# Tuning a minibinder against a NifU domain protein

Let's begin with our starting design, a minibinder of 90 residues that lays its second and fourth helices against a mostly helical patch of its target. That target is the NIF system FeS cluster assembly NifU C-terminal domain-containing protein from Reichenbachiella. Every structure and outcome we discuss is a computational prediction, with nothing measured.

Here is the target: MDNNTKETLLEKINGAIDNIRPYLEADGGDVRVVDIDDNFVVFVELLGACEACPMSPMTMKAGIEEAIKRVAPEVTSIKAINTQPAE

And here is the starting binder: SSVRALIARAVEEILRILLEYFSRREAEFMAFLIKEAMEDGIENGASEKGLEEAESIVASFNKADGGSEARLEEILRKVRKVFEKYKPLQ

Predicted structure:
């Protein structure tokens, strides 16, 4: 994937993230887009670790993925990565 | 305007259904995503029929296999697919 295509796609994805961020922050969490690979897998970092959060991690991931796919249907999936410790 | 009122009413009903199975936080997040899909579908030429299909999908939600995250993912996917029919060609 060339850099211009990747940058454009990341801008759309970041817009989708901004749109849903209030729902994540209400639960004490956040999300950051880290990268997207040549297979259109989006790598995200889930921030604000709250192990007792009312929203399950699976529901959060499913919602983030759907928000991204609505603006960027070429995305195949998202994958959570741990680039910063949650402590 | 009458379409926006229809969406708002549908989303309120969807929220009530989701609250039977999910936490309020989860239900509100999912209802927002469904609302966004409905609004996007209308901007792309979806009819009131598309809204009725999406509402019917959520209303068919009940205690089925799993009854939680797997079911939620299925509902979100089905609602998204209803409105993909009306997406303009890019």
């Amino acid at each position: 994937m060339d850099n211009n295509t990747k940058e454009t796609l990341l801008e759309k994805i970041n817009g989708a993230i901004d749109n849903i961020r209030p729902y994540l922050e209400a639960d004490g969490g956040d999300v950051r887009v880290v990268d997207i690979d040549d297979n259109f897998v989006v790598f995200v970092e889930l921030l604000g670790a709250c192990e007792a959060c009312p929203m399950s991690p699976m529901t959060m991931k499913a919602g983030i993925e759907e928000a991204i796919k609505r603006v960027a249907p070429e995305v195949t999936s998202i994958k959570a990565i741990n680039t910063q410790p949650a402590e | 305007s009458s379409v926006r009122a229809l969406i708002a009413r549908a989303v309120e009903e969807i929220l009530r259904i989701l609250l039977e199975y999910f936490s309020r936080r989860e239900a509100e997040f999912m209802a927002f995503l469904i609302k966004e899909a409905m609004e996007d579908g209308i901007e792309n030429g979806a009819s009131e029929k598309g809204l009725e299909e999406a509402e019917s999908i959520v209303a068919s939600f009940n205690k089925a296999d799993g009854g939680s995250e797997a079911r939620l993912e299925e509902i979100l996917r089905k609602v998204r697919k209803v409105f993909e029919k009306y997406k303009p060609l890019q």

Along binder helix 2, Arg25 pairs with target Asp27, and Glu26 hydrogen-bonds to target Ser56 and Thr59. The binder's Phe29, Phe32 and Leu33 cover a surface that includes target Ile20, Tyr23, Gly63 and Ala67, while its Glu36 reaches target Asn19 and Arg70. Binder helix 4 runs past target Met58, Thr59, Ala62 and Glu66. We compare each mutant with its parent, the best design so far.

## E26Q

We change binder Glu26, in helix 2, to glutamine, and the mutant ranks far worse. The glutamate hydrogen-bonds to target Thr59 and to both the side chain and backbone of Ser56. With glutamine, the binder cannot be placed reliably. Since the two side chains are similar in size, the carboxylate is probably what matters.

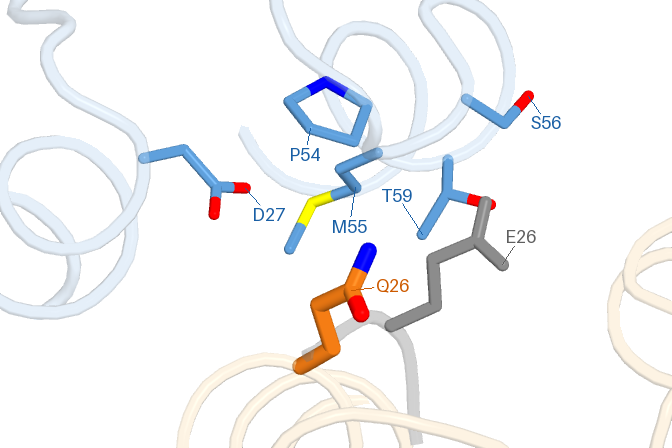
E26Q, with the old side chain in gray, the new in orange, and target residues including Met55, Ser56 and Thr59 in blue. The close-ups each come from a single predicted structure, whose polar contacts are dashed; some don't hold up in repeat predictions, and the text doesn't count them.

## F29Y

Replacing binder Phe29 with tyrosine is predicted to weaken binding. This ring projects from helix 2 toward target Ile20, Tyr23, Met55 and Gly63. We have no trustworthy pose for the mutant, but an added hydroxyl may be hard to accommodate in such nonpolar surroundings.

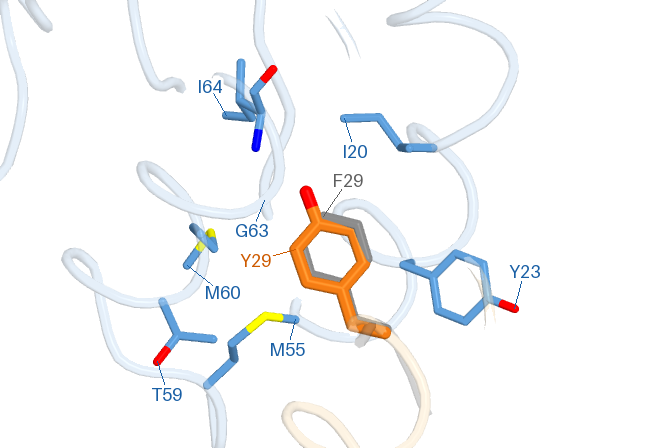
F29Y among target residues including Ile20, Tyr23, Met55 and Gly63.

## E69Q

Over on helix 4, binder Glu69 becomes glutamine, and the ranking hardly moves. The hydrogen bond to target Ser56 and the contact with Met58 disappear. The binder also shifts, so that its Leu72, Glu73 and Leu76 lose contacts while its Phe83 meets target Glu66. This part of the interface seems negotiable. We keep the starting design.

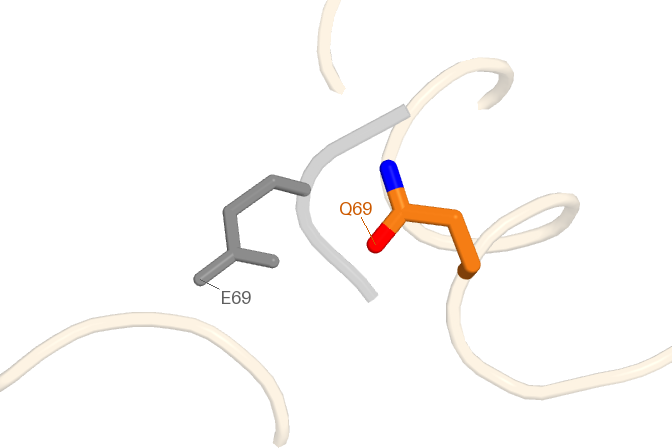
E69Q, with the old binder overlaid on the new pose and no target residue near enough to draw.

## R25Y

Tyrosine in place of binder Arg25 ranks about the same as the parent. From helix 2, arginine makes a salt bridge with target Asp27 and a hydrogen bond to the Ala26 backbone. Tyrosine gives up both but lies against target Ala26, Asp27 and Pro54, which may compensate. Binder Leu72 also leaves target Thr59. The mutation is not carried forward.

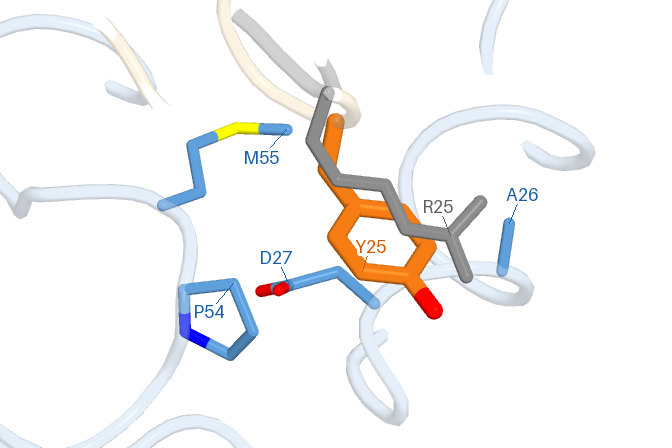
R25Y beside target Ala26, Asp27, Pro54 and Met55.

## K63E

Now we reverse a charge on helix 3, turning binder Lys63 into glutamate, and the modelled interface improves. Neither side chain touches the target consistently. Elsewhere, binder Phe83 and Pro88 meet target Glu66 and Arg70, respectively, while binder Leu72, Glu73 and Leu76 lose contacts. We saw much the same rearrangement with E69Q, so the contacts don't really explain the gain. This mutant becomes the parent.

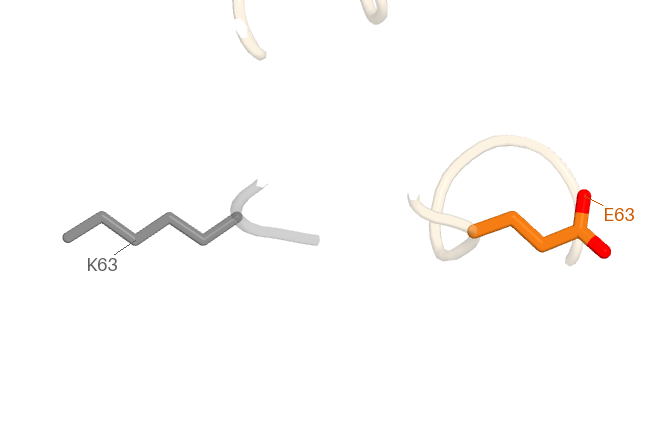
K63E, with the old binder superimposed on the new pose and no target residue close enough to show.

## E36S

Shortening binder Glu36 to serine is expected to enhance affinity greatly. In this parent, the helix 2 glutamate hydrogen-bonds to target Asn19, whereas serine only grazes target Arg70. But notice helix 3: binder Ser56 and Ser60 now hydrogen-bond to target Glu66, and binder Ile57 rests against it. Meanwhile, binder Phe83 leaves that glutamate, and binder Glu26 loses its bonds to target Ser56. Perhaps the smaller side chain lets helix 3 settle onto the target. Our parent is now K63E+E36S.

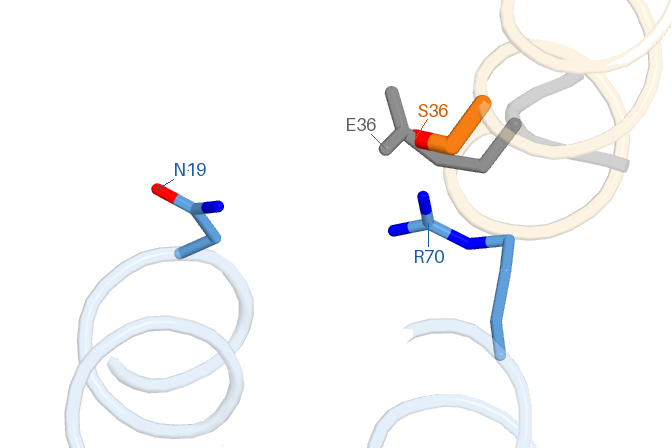
E36S with target Asn19 and Arg70.

## F29Y

On this parent, tyrosine at binder position 29 ranks far worse. The phenylalanine by now touches target Leu24 as well as Ile20, Tyr23, Met55 and Gly63, and the mutant once more has no dependable pose. Two backgrounds thus suggest that the site has little tolerance for the hydroxyl.

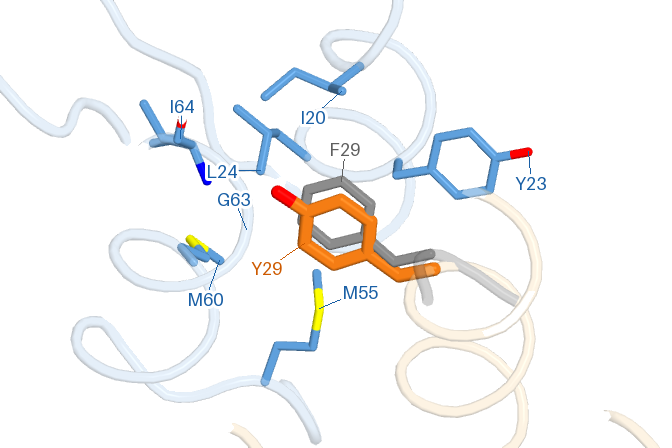
F29Y with target residues including Ile20, Tyr23, Leu24 and Met55.

## E53D

Trimming binder Glu53 to aspartate makes no appreciable difference to the ranking. This helix 3 glutamate leans on target Arg70 but also sits near the like charge of target Glu66. Aspartate keeps only a faint contact with the arginine, so lost packing and eased repulsion may cancel. The parent stands.

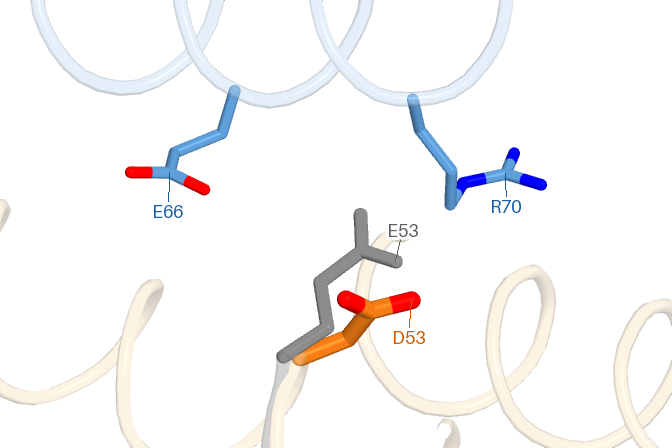
E53D near target Glu66 and Arg70.

## E28M+S60K

Here binder Glu28 becomes methionine and Ser60 becomes lysine, and the modelled interface deteriorates sharply. Position 28, on helix 2, just brushes target Tyr23 either way. On helix 3, lysine trades the serine's hydrogen bond to target Glu66 for a place near positively charged target Lys69. Binder Ser56 loses its bond to that glutamate too, although binder Leu33 and Glu53 gain contacts. I suspect the lysine, but the pair doesn't let us separate the two mutations.

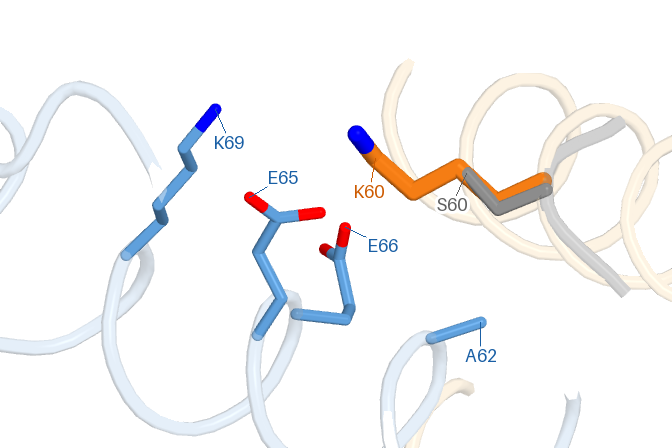
S60K with target Ala62, Glu65, Glu66 and Lys69.

## F61P

Proline in place of binder Phe61 is expected to hurt badly. The ring reaches from helix 3 to target Thr59 and Gly63, while proline reaches only the threonine. Binder Ser60 also lets go of target Glu66, which would fit proline distorting the helix. Binder Glu26 recovers its bonds to target Ser56, but that doesn't rescue the mutant.

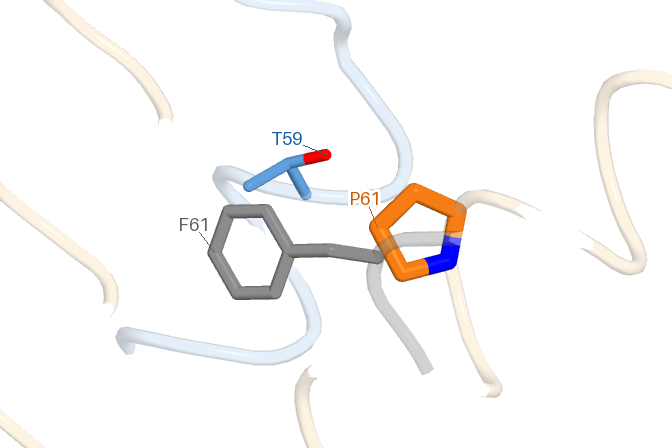
F61P beside target Thr59, with the old binder overlaid on the new pose.

## L33T

When binder Leu33 becomes threonine, predicted binding weakens greatly. Leucine extends from helix 2 over target Gly63 and Ala67, two small residues that leave room for a nonpolar partner. The mutant's placement is uncertain. Threonine is shorter, more polar and less suited to a helix, and any of those could contribute.

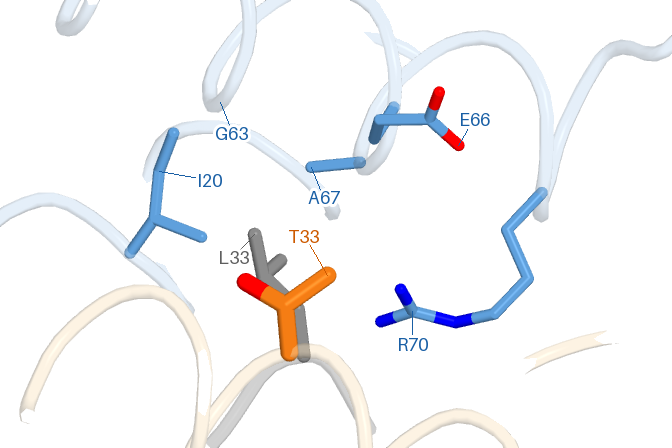
L33T with target Ile20, Gly63, Glu66, Ala67 and Arg70.

## E26Q+D40E

Next we combine glutamine at binder position 26 with glutamate at 40, both on helix 2, and the pair ranks far worse. In the parent, Glu26 hydrogen-bonds to target Thr59 and Asp40 forms a salt bridge with target Arg70. No reliable complex emerges for the mutant. E26Q alone was very damaging earlier and could account for this, so we learn little about D40E.

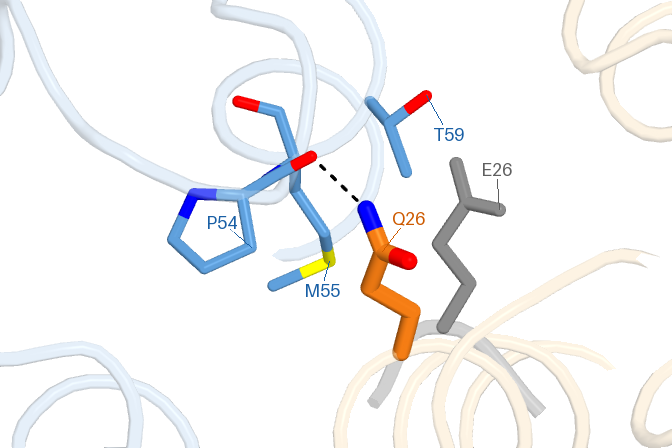
E26Q near target Pro54, Met55 and Thr59.

## E26D

What about aspartate for binder Glu26? It is expected to reduce affinity severely. Glutamate touches and hydrogen-bonds to target Thr59, while the shorter acid leaves us without a credible pose. Taken with the glutamine result, this suggests that the position needs both the charge and the reach.

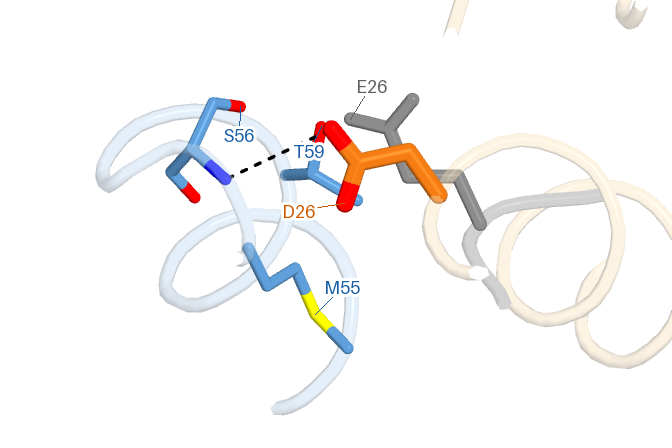
E26D near target Met55, Ser56 and Thr59.

## F29K

With lysine replacing binder Phe29, the mutant ranks far below its parent. We remove the ring that sits among target Ile20, Tyr23, Leu24, Met55 and Gly63, and the binder's position becomes doubtful. A flexible, charged chain is presumably costly to bury there.

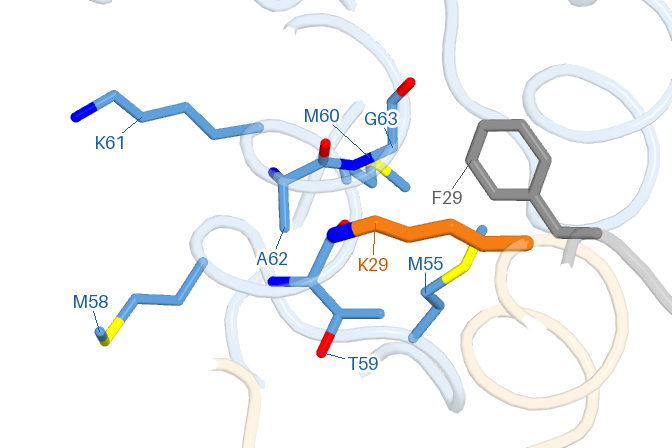
F29K overlaid on the earlier design's pose, with target residues including Met55, Thr59, Met60 and Gly63.

## F32H+D65N

Changing binder Phe32 to histidine and Asp65 to asparagine is predicted to strengthen binding. On helix 2, phenylalanine lies against target Asn19, Ile20 and Tyr23. Histidine gives up the isoleucine contact, stays against the tyrosine, and hydrogen-bonds to both target Asn19 and Tyr23. Position 65, on helix 3, only skims target Thr59 before and after. The new bonds are an appealing explanation, though neither mutation is tested alone. Both join K63E+E36S in the parent.

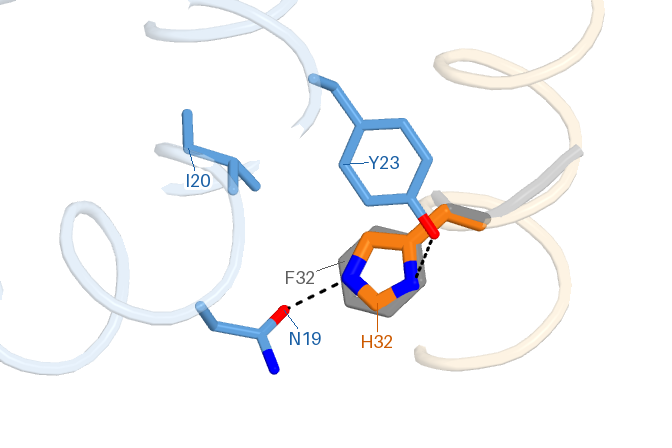
F32H with target Asn19, Ile20 and Tyr23.

## F29Q

We put glutamine at binder position 29, and the modelled interface deteriorates greatly. It still touches target Tyr23 and Met55, but loses the phenylalanine's contacts with Ile20, Leu24 and Gly63. The effect spreads along helix 2: binder Arg25 loses its hydrogen bond to target Ala26, and binder Leu33 leaves target Gly63. So the ring may help seat its neighbours too.

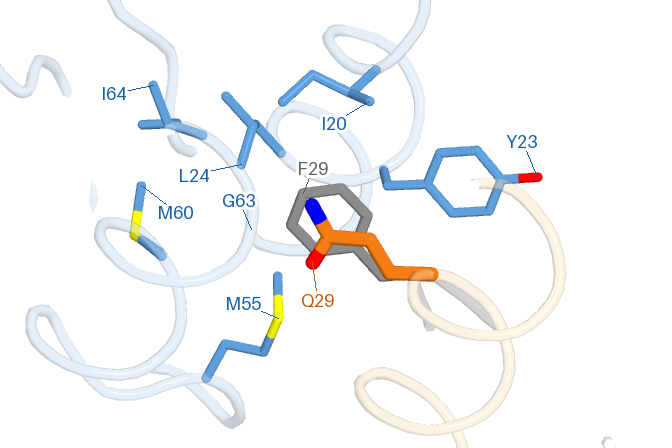
F29Q among target residues including Ile20, Tyr23, Leu24, Met55 and Gly63.

## R25E+E26L

Together, glutamate for binder Arg25 and leucine for Glu26 are expected to hurt a great deal. Position 25 loses its hold on target Ala26, Asp27 and Pro54, plausibly because the aspartate repels the new acid. Leucine still lies against target Met55 and Thr59 but cannot make the glutamate's hydrogen bond. Binder Asn65 picks up a bond to that threonine, and binder Leu33 leaves target Gly63. Either mutation, or both, could be responsible.

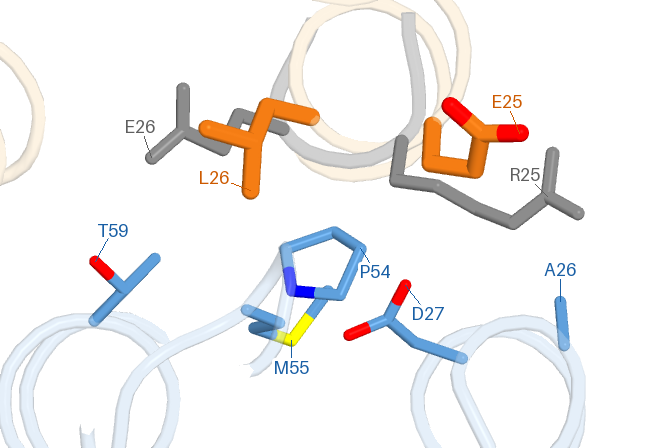
R25E+E26L with target Ala26, Asp27, Pro54, Met55 and Thr59.

## L33R

Arginine in place of binder Leu33 ranks far worse. Leucine covers target Gly63 and Ala67, whereas the mutant finds no convincing arrangement. A short polar residue and a long charged one have now both fared poorly, which points to a need for nonpolar packing here.

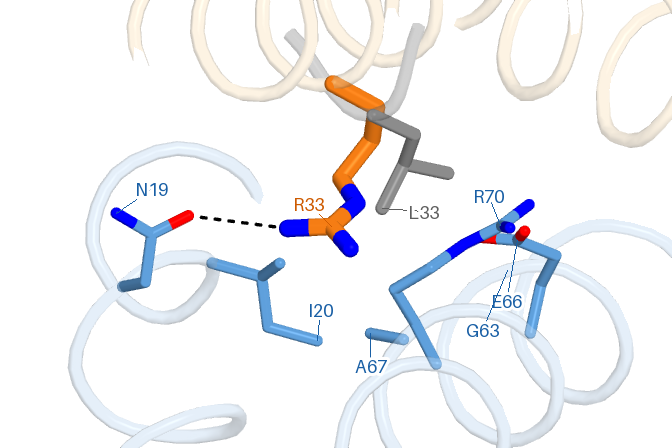
L33R with target residues including Gly63, Glu66, Ala67 and Arg70.

## D40R

Swapping binder Asp40 for arginine is expected to reduce affinity. The aspartate forms a salt bridge from helix 2 to target Arg70. The new arginine still touches that residue, but attraction presumably gives way to repulsion. We keep the aspartate.

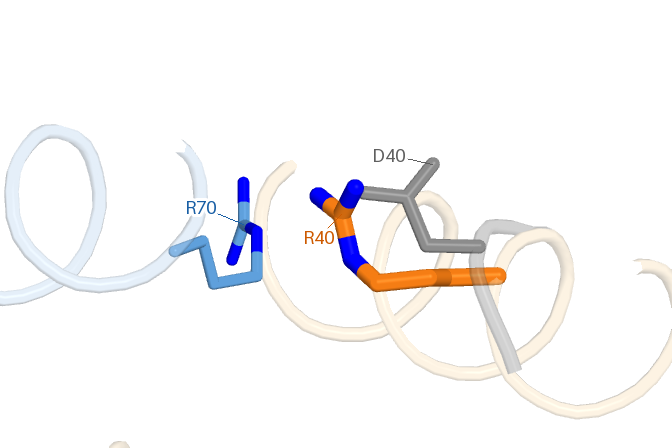
D40R next to target Arg70.

## F32H+E36S+K63E+D65N

The best design overall carries F32H+E36S+K63E+D65N. It ranks far better than the start, and its confidently predicted interface uses binder helices 2 and 3.

Here is its sequence: SSVRALIARAVEEILRILLEYFSRREAEFMAHLIKSAMEDGIENGASEKGLEEAESIVASFNEANGGSEARLEEILRKVRKVFEKYKPLQ

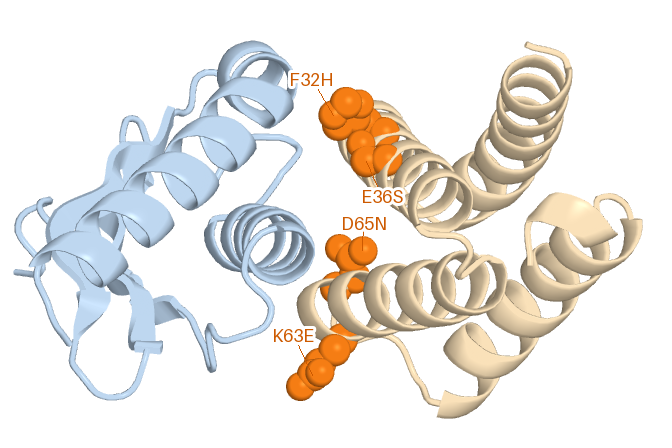
The whole final complex, with the target in pale blue, the binder in pale orange, and side chains that differ from the start as orange spheres.

## What this target wants from a binder

So what should you take away? The predictions favor a nonpolar centre on binder helix 2, with Phe29 against target Ile20, Tyr23, Leu24 and Met55, and Leu33 over target Gly63 and Ala67. On helix 3, binder Phe61 adds packing against target Thr59 and Gly63.

Around that centre, they favor well-matched polar groups. Binder position 26 prefers a full-length glutamate reaching target Thr59, and position 40 an aspartate facing target Arg70. Binder Ser56 and Ser60 supply hydrogen bonds to target Glu66, an arrangement that appears once position 36 is a small serine. Binder His32, bonded to target Asn19 and Tyr23, is favored in company with binder Asn65, and binder Glu63 is favored without any steady contact. There is some freedom at binder positions 25 and 53, which accept tyrosine and aspartate, respectively.

As for what to avoid in the binder, the predictions argue against polar or charged replacements at 29 and 33, a shorter or neutral side chain at 26, proline at 61, and a positive charge at 40. Lysine at 60 and glutamate at 25 also look unfavorable, though we have seen each only as part of a pair.